# Shaping an antibody Fv against SH3 domain-binding glutamic acid-rich-like protein 3

The target is SH3 domain-binding glutamic acid-rich-like protein 3, a small protein from jawed vertebrates. The site is mostly helical, with a few loop residues, and mixes many acidic side chains with hydrophobic and basic ones.

Target sequence: MSGLRVYSTSVTGSREIKSQQSEVTRILDGKRIQYQLVDISQDNALRDEMRTLAGNPKATPPQIVNGDHYCGDYELFVEAVEQNTLQEFLKLA

Starting Fv: VH: QVQLQQSGPELEKPGASVKISCKASGYTFTLMIMNWVKQSHGKSLEWIGLIYTEDGETSYNQKFRGKATLTVDKSSSTAYMDLLSLTSEDSAVYFCARTYGIRSRFAYWGSGTPVTVSS VL: DIELTQSPAIMSASPGEKVTMTCSASSSDLRIHWYQQKSGTSPKRWIYDTSNLASGVPGRFSGSGSGNSYSLTISSVEAEDDATYYCQQSDEFPATFGSGTKVEIK

Computed backbone of the complex, before any changes:
Amino acid sequence: MSGLRVYSTSVTGSREIKSQQSEVTRILDGKRIQYQLVDISQDNALRDEMRTLAGNPKATPPQIVNGDHYCGDYELFVEAVEQNTLQEFLKLA
Amino acid sequence: QVQLQQSGPELEKPGASVKISCKASGYTFTLMIMNWVKQSHGKSLEWIGLIYTEDGETSYNQKFRGKATLTVDKSSSTAYMDLLSLTSEDSAVYFCARTYGIRSRFAYWGSGTPVTVSS
Amino acid sequence: DIELTQSPAIMSASPGEKVTMTCSASSSDLRIHWYQQKSGTSPKRWIYDTSNLASGVPGRFSGSGSGNSYSLTISSVEAEDDATYYCQQSDEFPATFGSGTKVEIK
């Protein structure tokens, strides 16, 4: 069982956020990588947790973490997929 | 492998227009944003604007509104920038740069298209 | 727009010297990215999110900073580091770049 989490929001008007978080989960599902989906719209504490882990007070979903390790945002996730380095990116050694 | 192939150098007269292209290949994701960046005489870089390749929605740096027009041809995976009413201040190298979001680290750059405007 | 001011504009260094260049921002708490550009080529992402090296970047490079002040350091310059380095922010629209620091290796 990994500590892999994807911070997301079920409540957003942002086309970018909707598309990006859907693409992350679609790719993880397709590769059969297990993760917990954390919906920040349910609690401001979850948004603050996401931003603290990302080290970015302006961070928006999606954000990917494994345990206490910040993996990255959508852009870095997609780069890892394209460069075939996703396992390293997700800290799944 | 991500590739951004830009059209070749342009030499134009003041008052003319020019259309430069950036053909993208080697990626698999549906959300794509093409950015354009101006570099005058190997100097500072200026972000011009972006276009979503799926539906052609655009966003411009206010400095370039009315100067640059961004379009895409989805079927050929090609983005275009039209520069209108050229002046000598438009002489620069123009780069396309592909990103997956609007708050991006520009990792993928085209080769650049020099544009020279002279009388 | 967020203004990024780089200094120095030009610097010279001999192989083996440590060099440091700065990027001062008109707004605080940014994530600053750095690009290396050699004459006649496209910029290459060199450092992202202030301190992370892009793939393939030699370990002699480092990035740091917080608040309004950010820096790129080369611990021991080599001939191949002869280039112009640009800082960039994308935390606030529009994305903006610094004016560049040209590093000349003697």

The prefixes H: and L: mark the binder's heavy and light chains, and target residues have no prefix. Numbering runs sequentially along each chain. All structures and binding outcomes here are predictions, with no measurements behind them. Each variant is made from, and compared with, the working design, meaning the best one so far.

## The heavy-chain loops at the edge of the site

Variant 1 combines H:L31→F, H:T53→L and H:I102→K, and computed binding goes up. In CDR-H1, the leucine lies against Q20, whereas the larger phenylalanine rests on S19. H:K102 gives up the isoleucine's packing and backbone hydrogen bond with E16, though its positive charge may suit that acidic neighbour. Position H:53 makes no lasting contact in either form. No single mutation can take the credit, and all three are carried forward.

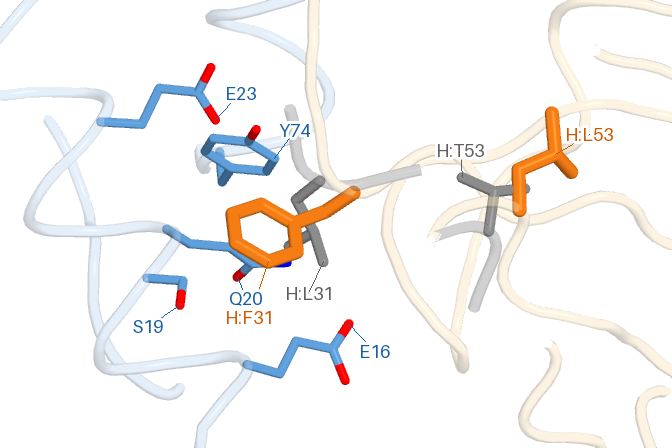
H:L31→F and H:T53→L are shown with E16, S19, Q20, E23 and Y74, with old side chains gray, new ones orange and target residues blue. Here and below, any dashes link polar atoms that lie close in one sampled model; the text goes by what most predictions agree on, which may be fewer bonds.

Variant 2, with H:T30→V and H:T99→S, scores above the working design. Before and after, these positions only graze E23 and E75, respectively, so the benefit may be indirect. In CDR-H3, the H:Y100 backbone gains a hydrogen bond to E75, H:R103 gains one to the K58 backbone, and H:Y108 switches from E82 to Q83. Both mutations are kept.

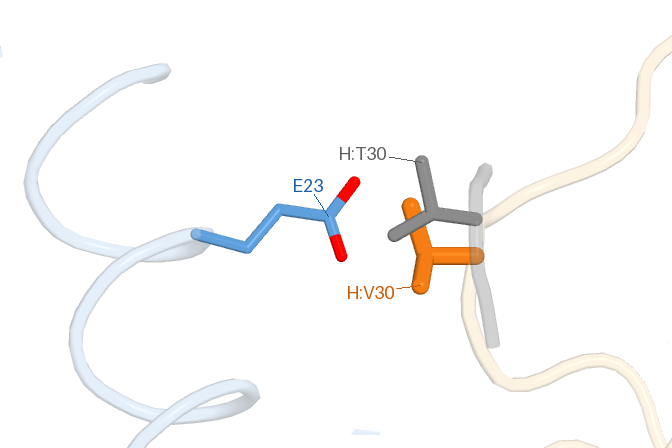
H:T30→V is shown beside E23.

## The hydrophobic patch and its charged surroundings

Variant 3 carries H:F29→Y, H:R105→Q and L:D49→H, and is expected to be a much weaker binder. H:F29 lies across E23, I27, V78, V81 and E82; tyrosine loses V78. Neutral glutamine still hydrogen-bonds to E75 but cannot replace the arginine's salt bridges to D73 and E75, a plausible cost. New contacts from L:H49 to E75 and L76 do not rescue the variant.

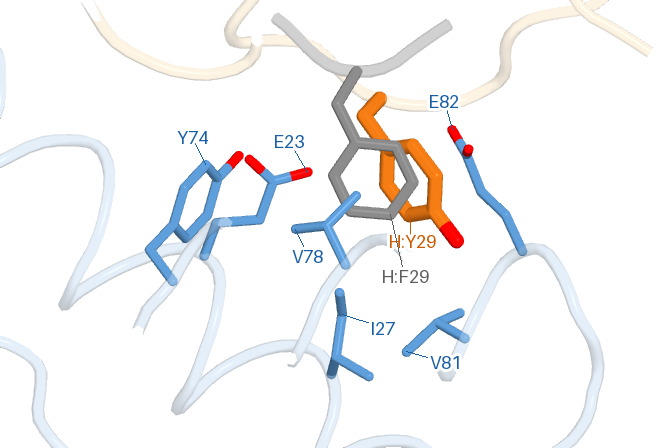
H:F29→Y is shown among E23, I27, V78, V81 and E82.

With H:V30→T, H:Y52→S and H:K102→S in variant 4, computed binding goes down. H:Y52 hydrogen-bonds to E16, while the short serine makes no stable contact, and position H:30 loses its faint touch on E23. H:S102 adds hydrogen bonds to E16, but these apparently fail to offset the missing ring or positive charge.

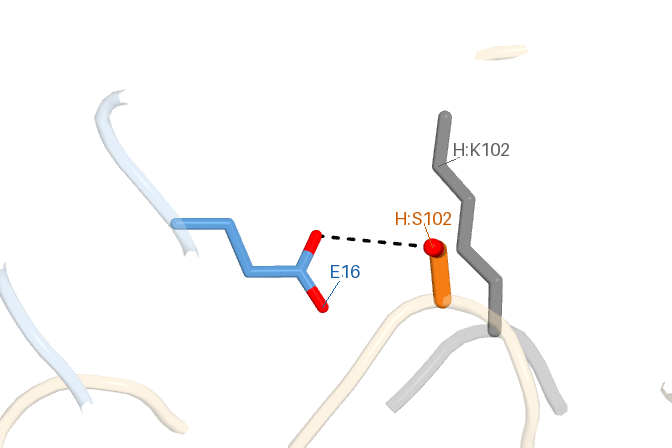
H:K102→S is shown beside E16.

Variant 5 introduces H:F29→R, H:Y100→Q and H:R105→I, and scores far below the working design. No reliable pose emerges, so the new contacts are unknown. The mutations remove two rings that cover V78 and E82, along with the arginine that pairs with D73 and E75. Charge at a hydrophobic patch and hydrocarbon at an acidic one are likely mismatches.

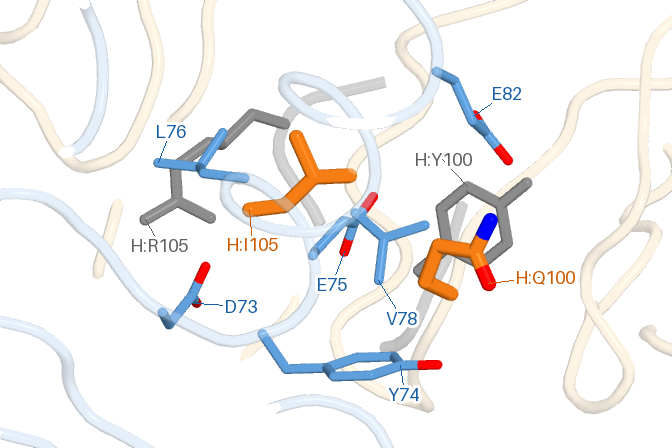
H:Y100→Q and H:R105→I are shown with D73, Y74, E75, L76, V78 and E82.

Variant 6 makes H:D55→T, H:R98→Q and H:S99→Y, and computed binding drops sharply. Again the binder cannot be placed with confidence. H:D55 and H:S99 only brush the target in the working design, whereas H:R98 forms a salt bridge with E82. Losing that charge, or crowding the loop with tyrosine, could be responsible.

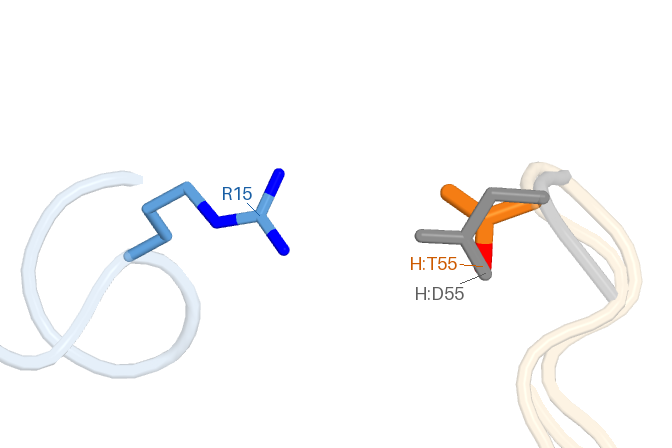
H:D55→T is shown near R15, with the variant laid onto the earlier design's pose.

Pairing H:K102→F with L:D49→M puts variant 7 far below the working design. Phenylalanine gains a backbone hydrogen bond to E16 but removes a positive charge near it, and methionine trades a marginal contact with L76 for one with N56. Elsewhere CDR-H1 gains bonds to E23 while H:Y100 and H:R103 lose contacts. These mixed changes do not readily explain so large a fall.

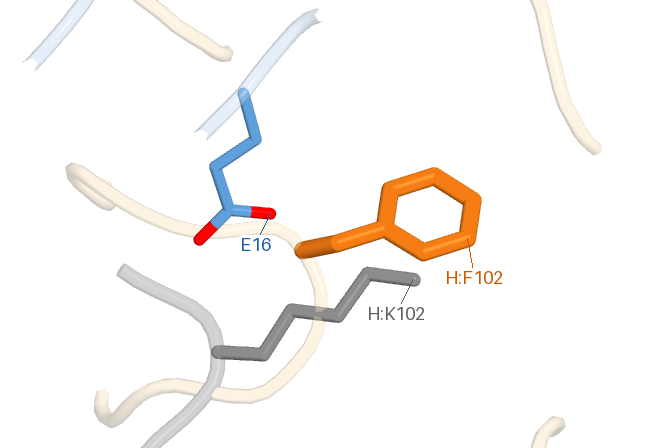
H:K102→F is shown next to E16.

Variant 8, carrying H:Y52→F and H:R105→L, is expected to bind much more weakly. Without its hydroxyl, position H:52 loses the bond to E16. Leucine merely skims E75 and L76, leaving both of the arginine's salt bridges broken. H:R103 now pairs with D73 and E75 instead, which suggests that supplying the charge from another position is not enough.

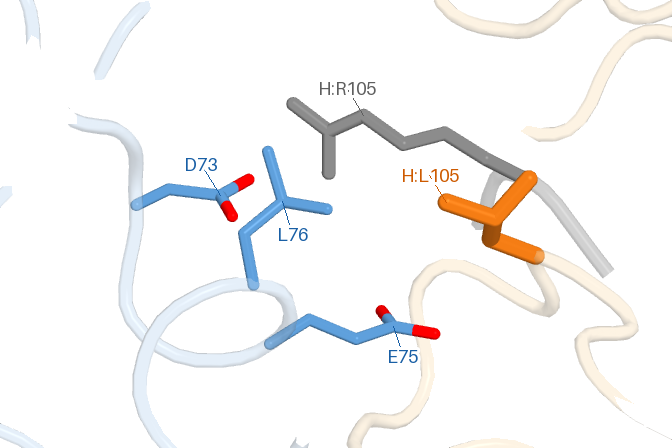
H:R105→L is shown with D73, E75 and L76.

In variant 9, H:F29→V and H:Y108→S send computed binding steeply down. Valine retains E23 and V78 but no longer reaches I27, V81 or E82, so it probably covers too little of the patch. Serine loses the tyrosine's hydrogen bond to Q83, and H:R105 also comes away from L76.

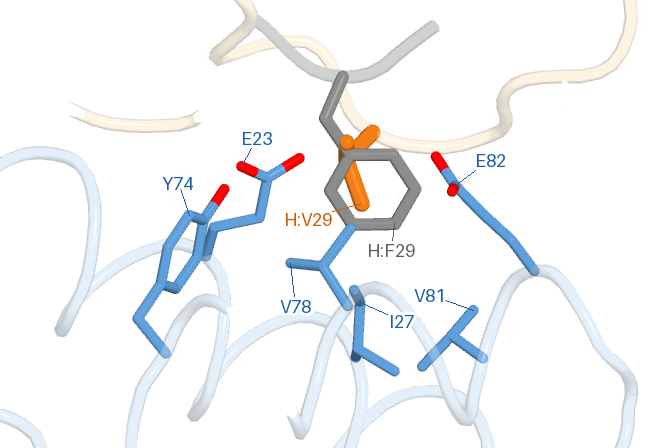
H:F29→V is shown with E23, I27, V78, V81 and E82.

## CDR-H3 and the acidic stretch

Variant 10 combines H:Y100→M, H:K102→H and H:S104→K, and scores far below the working design, which is still variant 2. Methionine keeps the tyrosine's packing against Y74, E75 and V78 but not its contacts with E82. Histidine makes only glancing contacts. H:K104, despite its complementary charge, loses the serine's hydrogen bond to E75, perhaps because this position suits a small side chain.

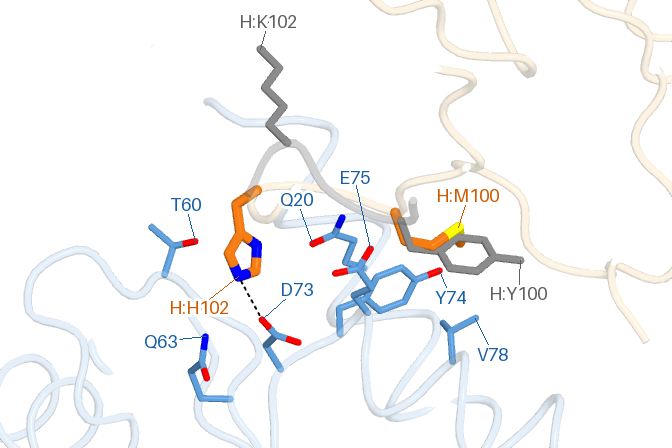
H:Y100→M and H:K102→H are shown with Q20, T60, Y74, E75 and V78.

For variant 11, with H:Y100→H, H:R103→E and L:D91→Y, much weaker binding is predicted. Histidine preserves the tyrosine's contacts except those with E82, and L:Y91 settles against K58. H:E103 loses the bond to the K58 backbone and puts a negative charge close to D73. Repulsion is a likely contributor, and the links from H:S104 to E75 and L:R31 to D73 also disappear.

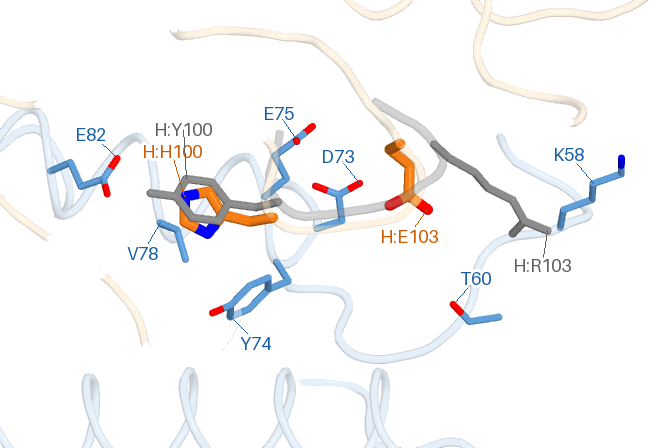
H:Y100→H and H:R103→E are shown with K58, D73, Y74, E75, V78 and E82.

Variant 12 introduces H:V30→T, H:K102→S and H:R105→K, and computed binding goes far down. The first two positions remain at the margin of the interface. H:K105 keeps the salt bridge to D73 but loses E75 and L76. Arginine's broad guanidinium group seems able to span both acids in a way that lysine's single amine does not.

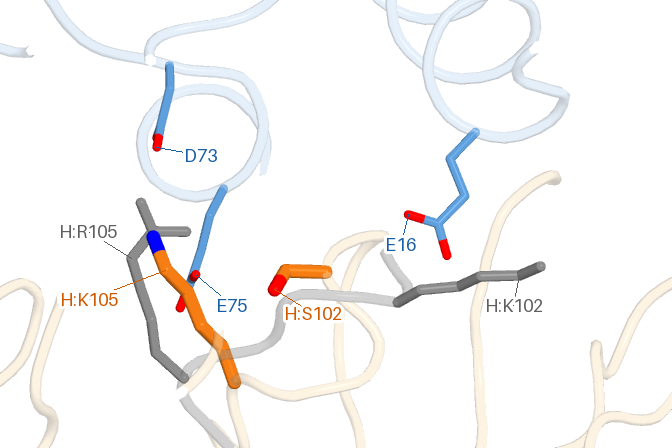
H:R105→K and H:K102→S are shown with E16, D73 and E75, with the old binder laid onto the new pose.

With H:Y100→W, H:K102→Y and H:R103→D, variant 13 is expected to be a far weaker binder. It has no trustworthy pose from which to read contacts. The loop gains bulk, loses two positive charges and acquires a negative one, probably a poor match for this acidic surface.

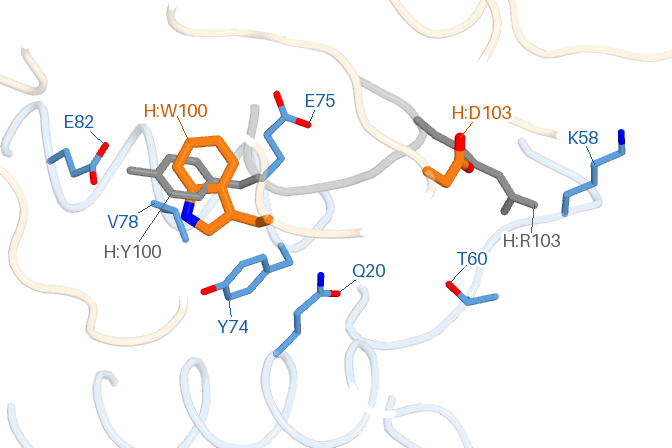
H:Y100→W and H:R103→D are shown with Q20, K58, Y74, E75, V78 and E82.

Variant 14 pairs H:R103→W with L:D49→V and scores far below the working design. Neither new side chain engages the target, so the bond to the K58 backbone and a faint contact with L76 are gone. H:R105 also exchanges D73 for E79, suggesting that the loop shifts away from its preferred partners.

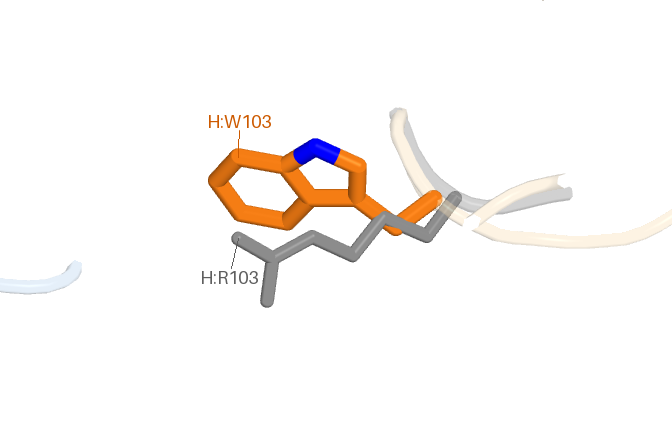
H:R103→W is shown with the old binder laid onto the new pose and no target residue close enough to draw.

## The heavy-chain loops across the helices

Variant 15 makes H:F29→M, H:F31→D and H:Y52→S, and computed binding falls a long way. Of the phenylalanine's partners, methionine holds only V81. H:D31 loses S19, H:S52 loses E16, and the H:Y100 backbone lets go of Q20 and E75. Removing three aromatic rings plausibly leaves too little surface to seat the heavy chain.

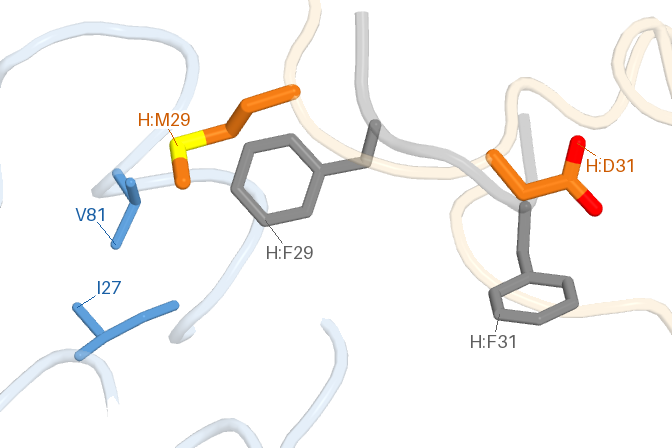
H:F29→M and H:F31→D are shown with I27 and V81, with the old binder laid onto the new pose.

Variant 16 carries H:V30→T, H:Y100→G and L:F93→L, and is expected to be a stronger binder. Glycine gives up all the tyrosine's side-chain contacts yet keeps the backbone hydrogen bonds to Q20 and E75. CDR-H1 appears to use the vacated room: H:F31 now lies against Y74 and forms a backbone hydrogen bond to it, and H:M32 meets V78. The restored H:T30 bonds to E23, while position L:93 still makes no lasting contact.

H:F29 leaves E23, and the backbone-mediated bonds from H:R103 to K58 and H:R105 to E75 are lost, so these contacts seem dispensable. The mutations cannot be credited separately, and all three enter the working design.

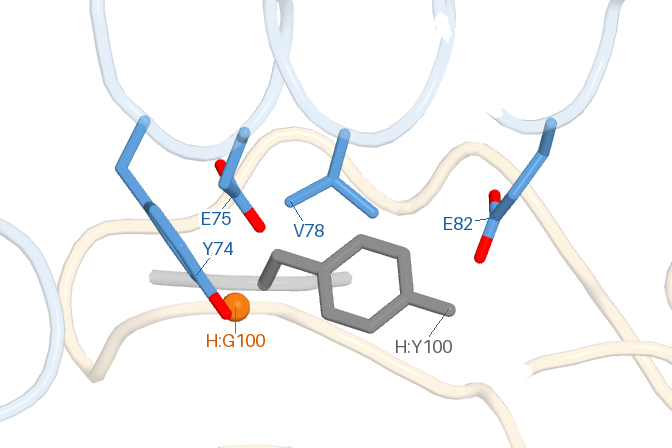
H:Y100→G is shown with Y74, E75, V78 and E82.

Variant 17, with H:Y52→R, H:K102→N and L:Y48→M, scores below this new working design. H:Y52 rests on R15 and bonds to E16; arginine loses both interactions and probably repels R15. The bond from H:T30 to E23 also goes. Asparagine adds a hydrogen bond to E16 and methionine preserves the packing on L76, making position H:52 the likeliest cause.

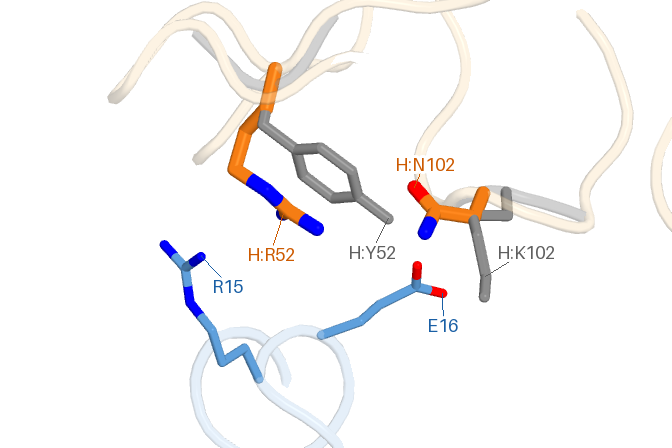
H:Y52→R and H:K102→N are shown with R15 and E16.

In variant 18, H:G101→S, H:S104→Y and H:Y108→H bring computed binding sharply down. H:S101 gains a hydrogen bond to E16, and histidine keeps the one to E82. H:Y104 replaces a hydrogen bond to E75 with simple packing, which should suit a carboxylate less well. Its bulk may also disturb the light chain, where L:R31 loses N56 and L:D91 loses its salt bridge to K58.

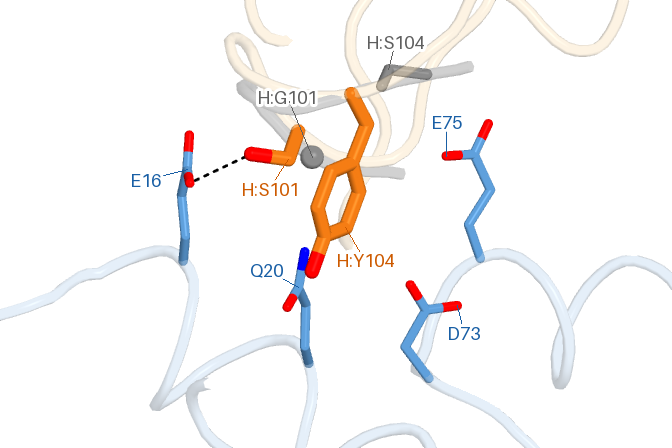
H:G101→S and H:S104→Y are shown with E16, Q20, D73 and E75.

## The whole interface

The best design is variant 16, which scores far above the start and has a confidently predicted interface. It carries H:L31→F, H:T53→L, H:T99→S, H:Y100→G, H:I102→K and L:F93→L, with position H:30 back at its original threonine.

Final Fv: VH: QVQLQQSGPELEKPGASVKISCKASGYTFTFMIMNWVKQSHGKSLEWIGLIYLEDGETSYNQKFRGKATLTVDKSSSTAYMDLLSLTSEDSAVYFCARSGGKRSRFAYWGSGTPVTVSS VL: DIELTQSPAIMSASPGEKVTMTCSASSSDLRIHWYQQKSGTSPKRWIYDTSNLASGVPGRFSGSGSGNSYSLTISSVEAEDDATYYCQQSDELPATFGSGTKVEIK

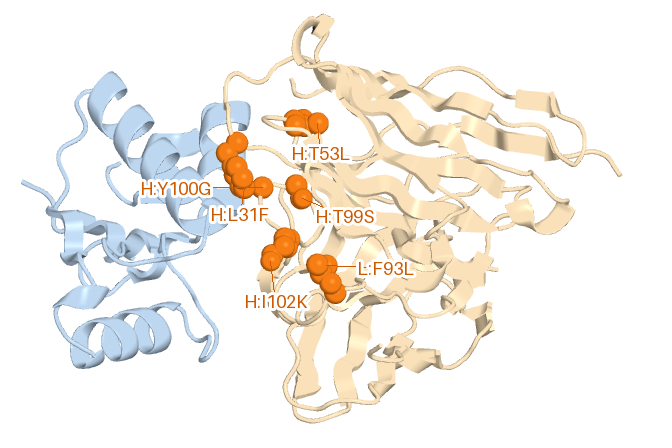
The final complex is shown with the target pale blue, the binder pale orange and side chains that differ from the start as orange spheres.

Because every variant changes several residues, the preferences at each position are inferences. The predictions favor phenylalanine at H:29 over I27, V78 and V81, another at H:31 against S19, Q20 and Y74, and tyrosine at H:52 beside R15 and E16. At H:100 they favor preserving the backbone bonds to Q20 and E75, with glycine leaving room for CDR-H1 to pack.

For the acidic stretch, they favor arginine at H:105 spanning D73 and E75, supported by a small hydrogen-bonding residue at H:104. Around these, H:R98 and H:Y108 hold E82, L:R45 pairs with E79, and L:Y48 covers L76. Acidic side chains fit opposite the target's basic ones, with H:D55 and H:E57 at R15 and L:D91 at K58.

The predicted liabilities are reduced coverage of the hydrophobic patch, replacement of H:R105 even by lysine, bulk at H:104, an acid at H:103 near D73, and a positive charge at H:52 facing R15.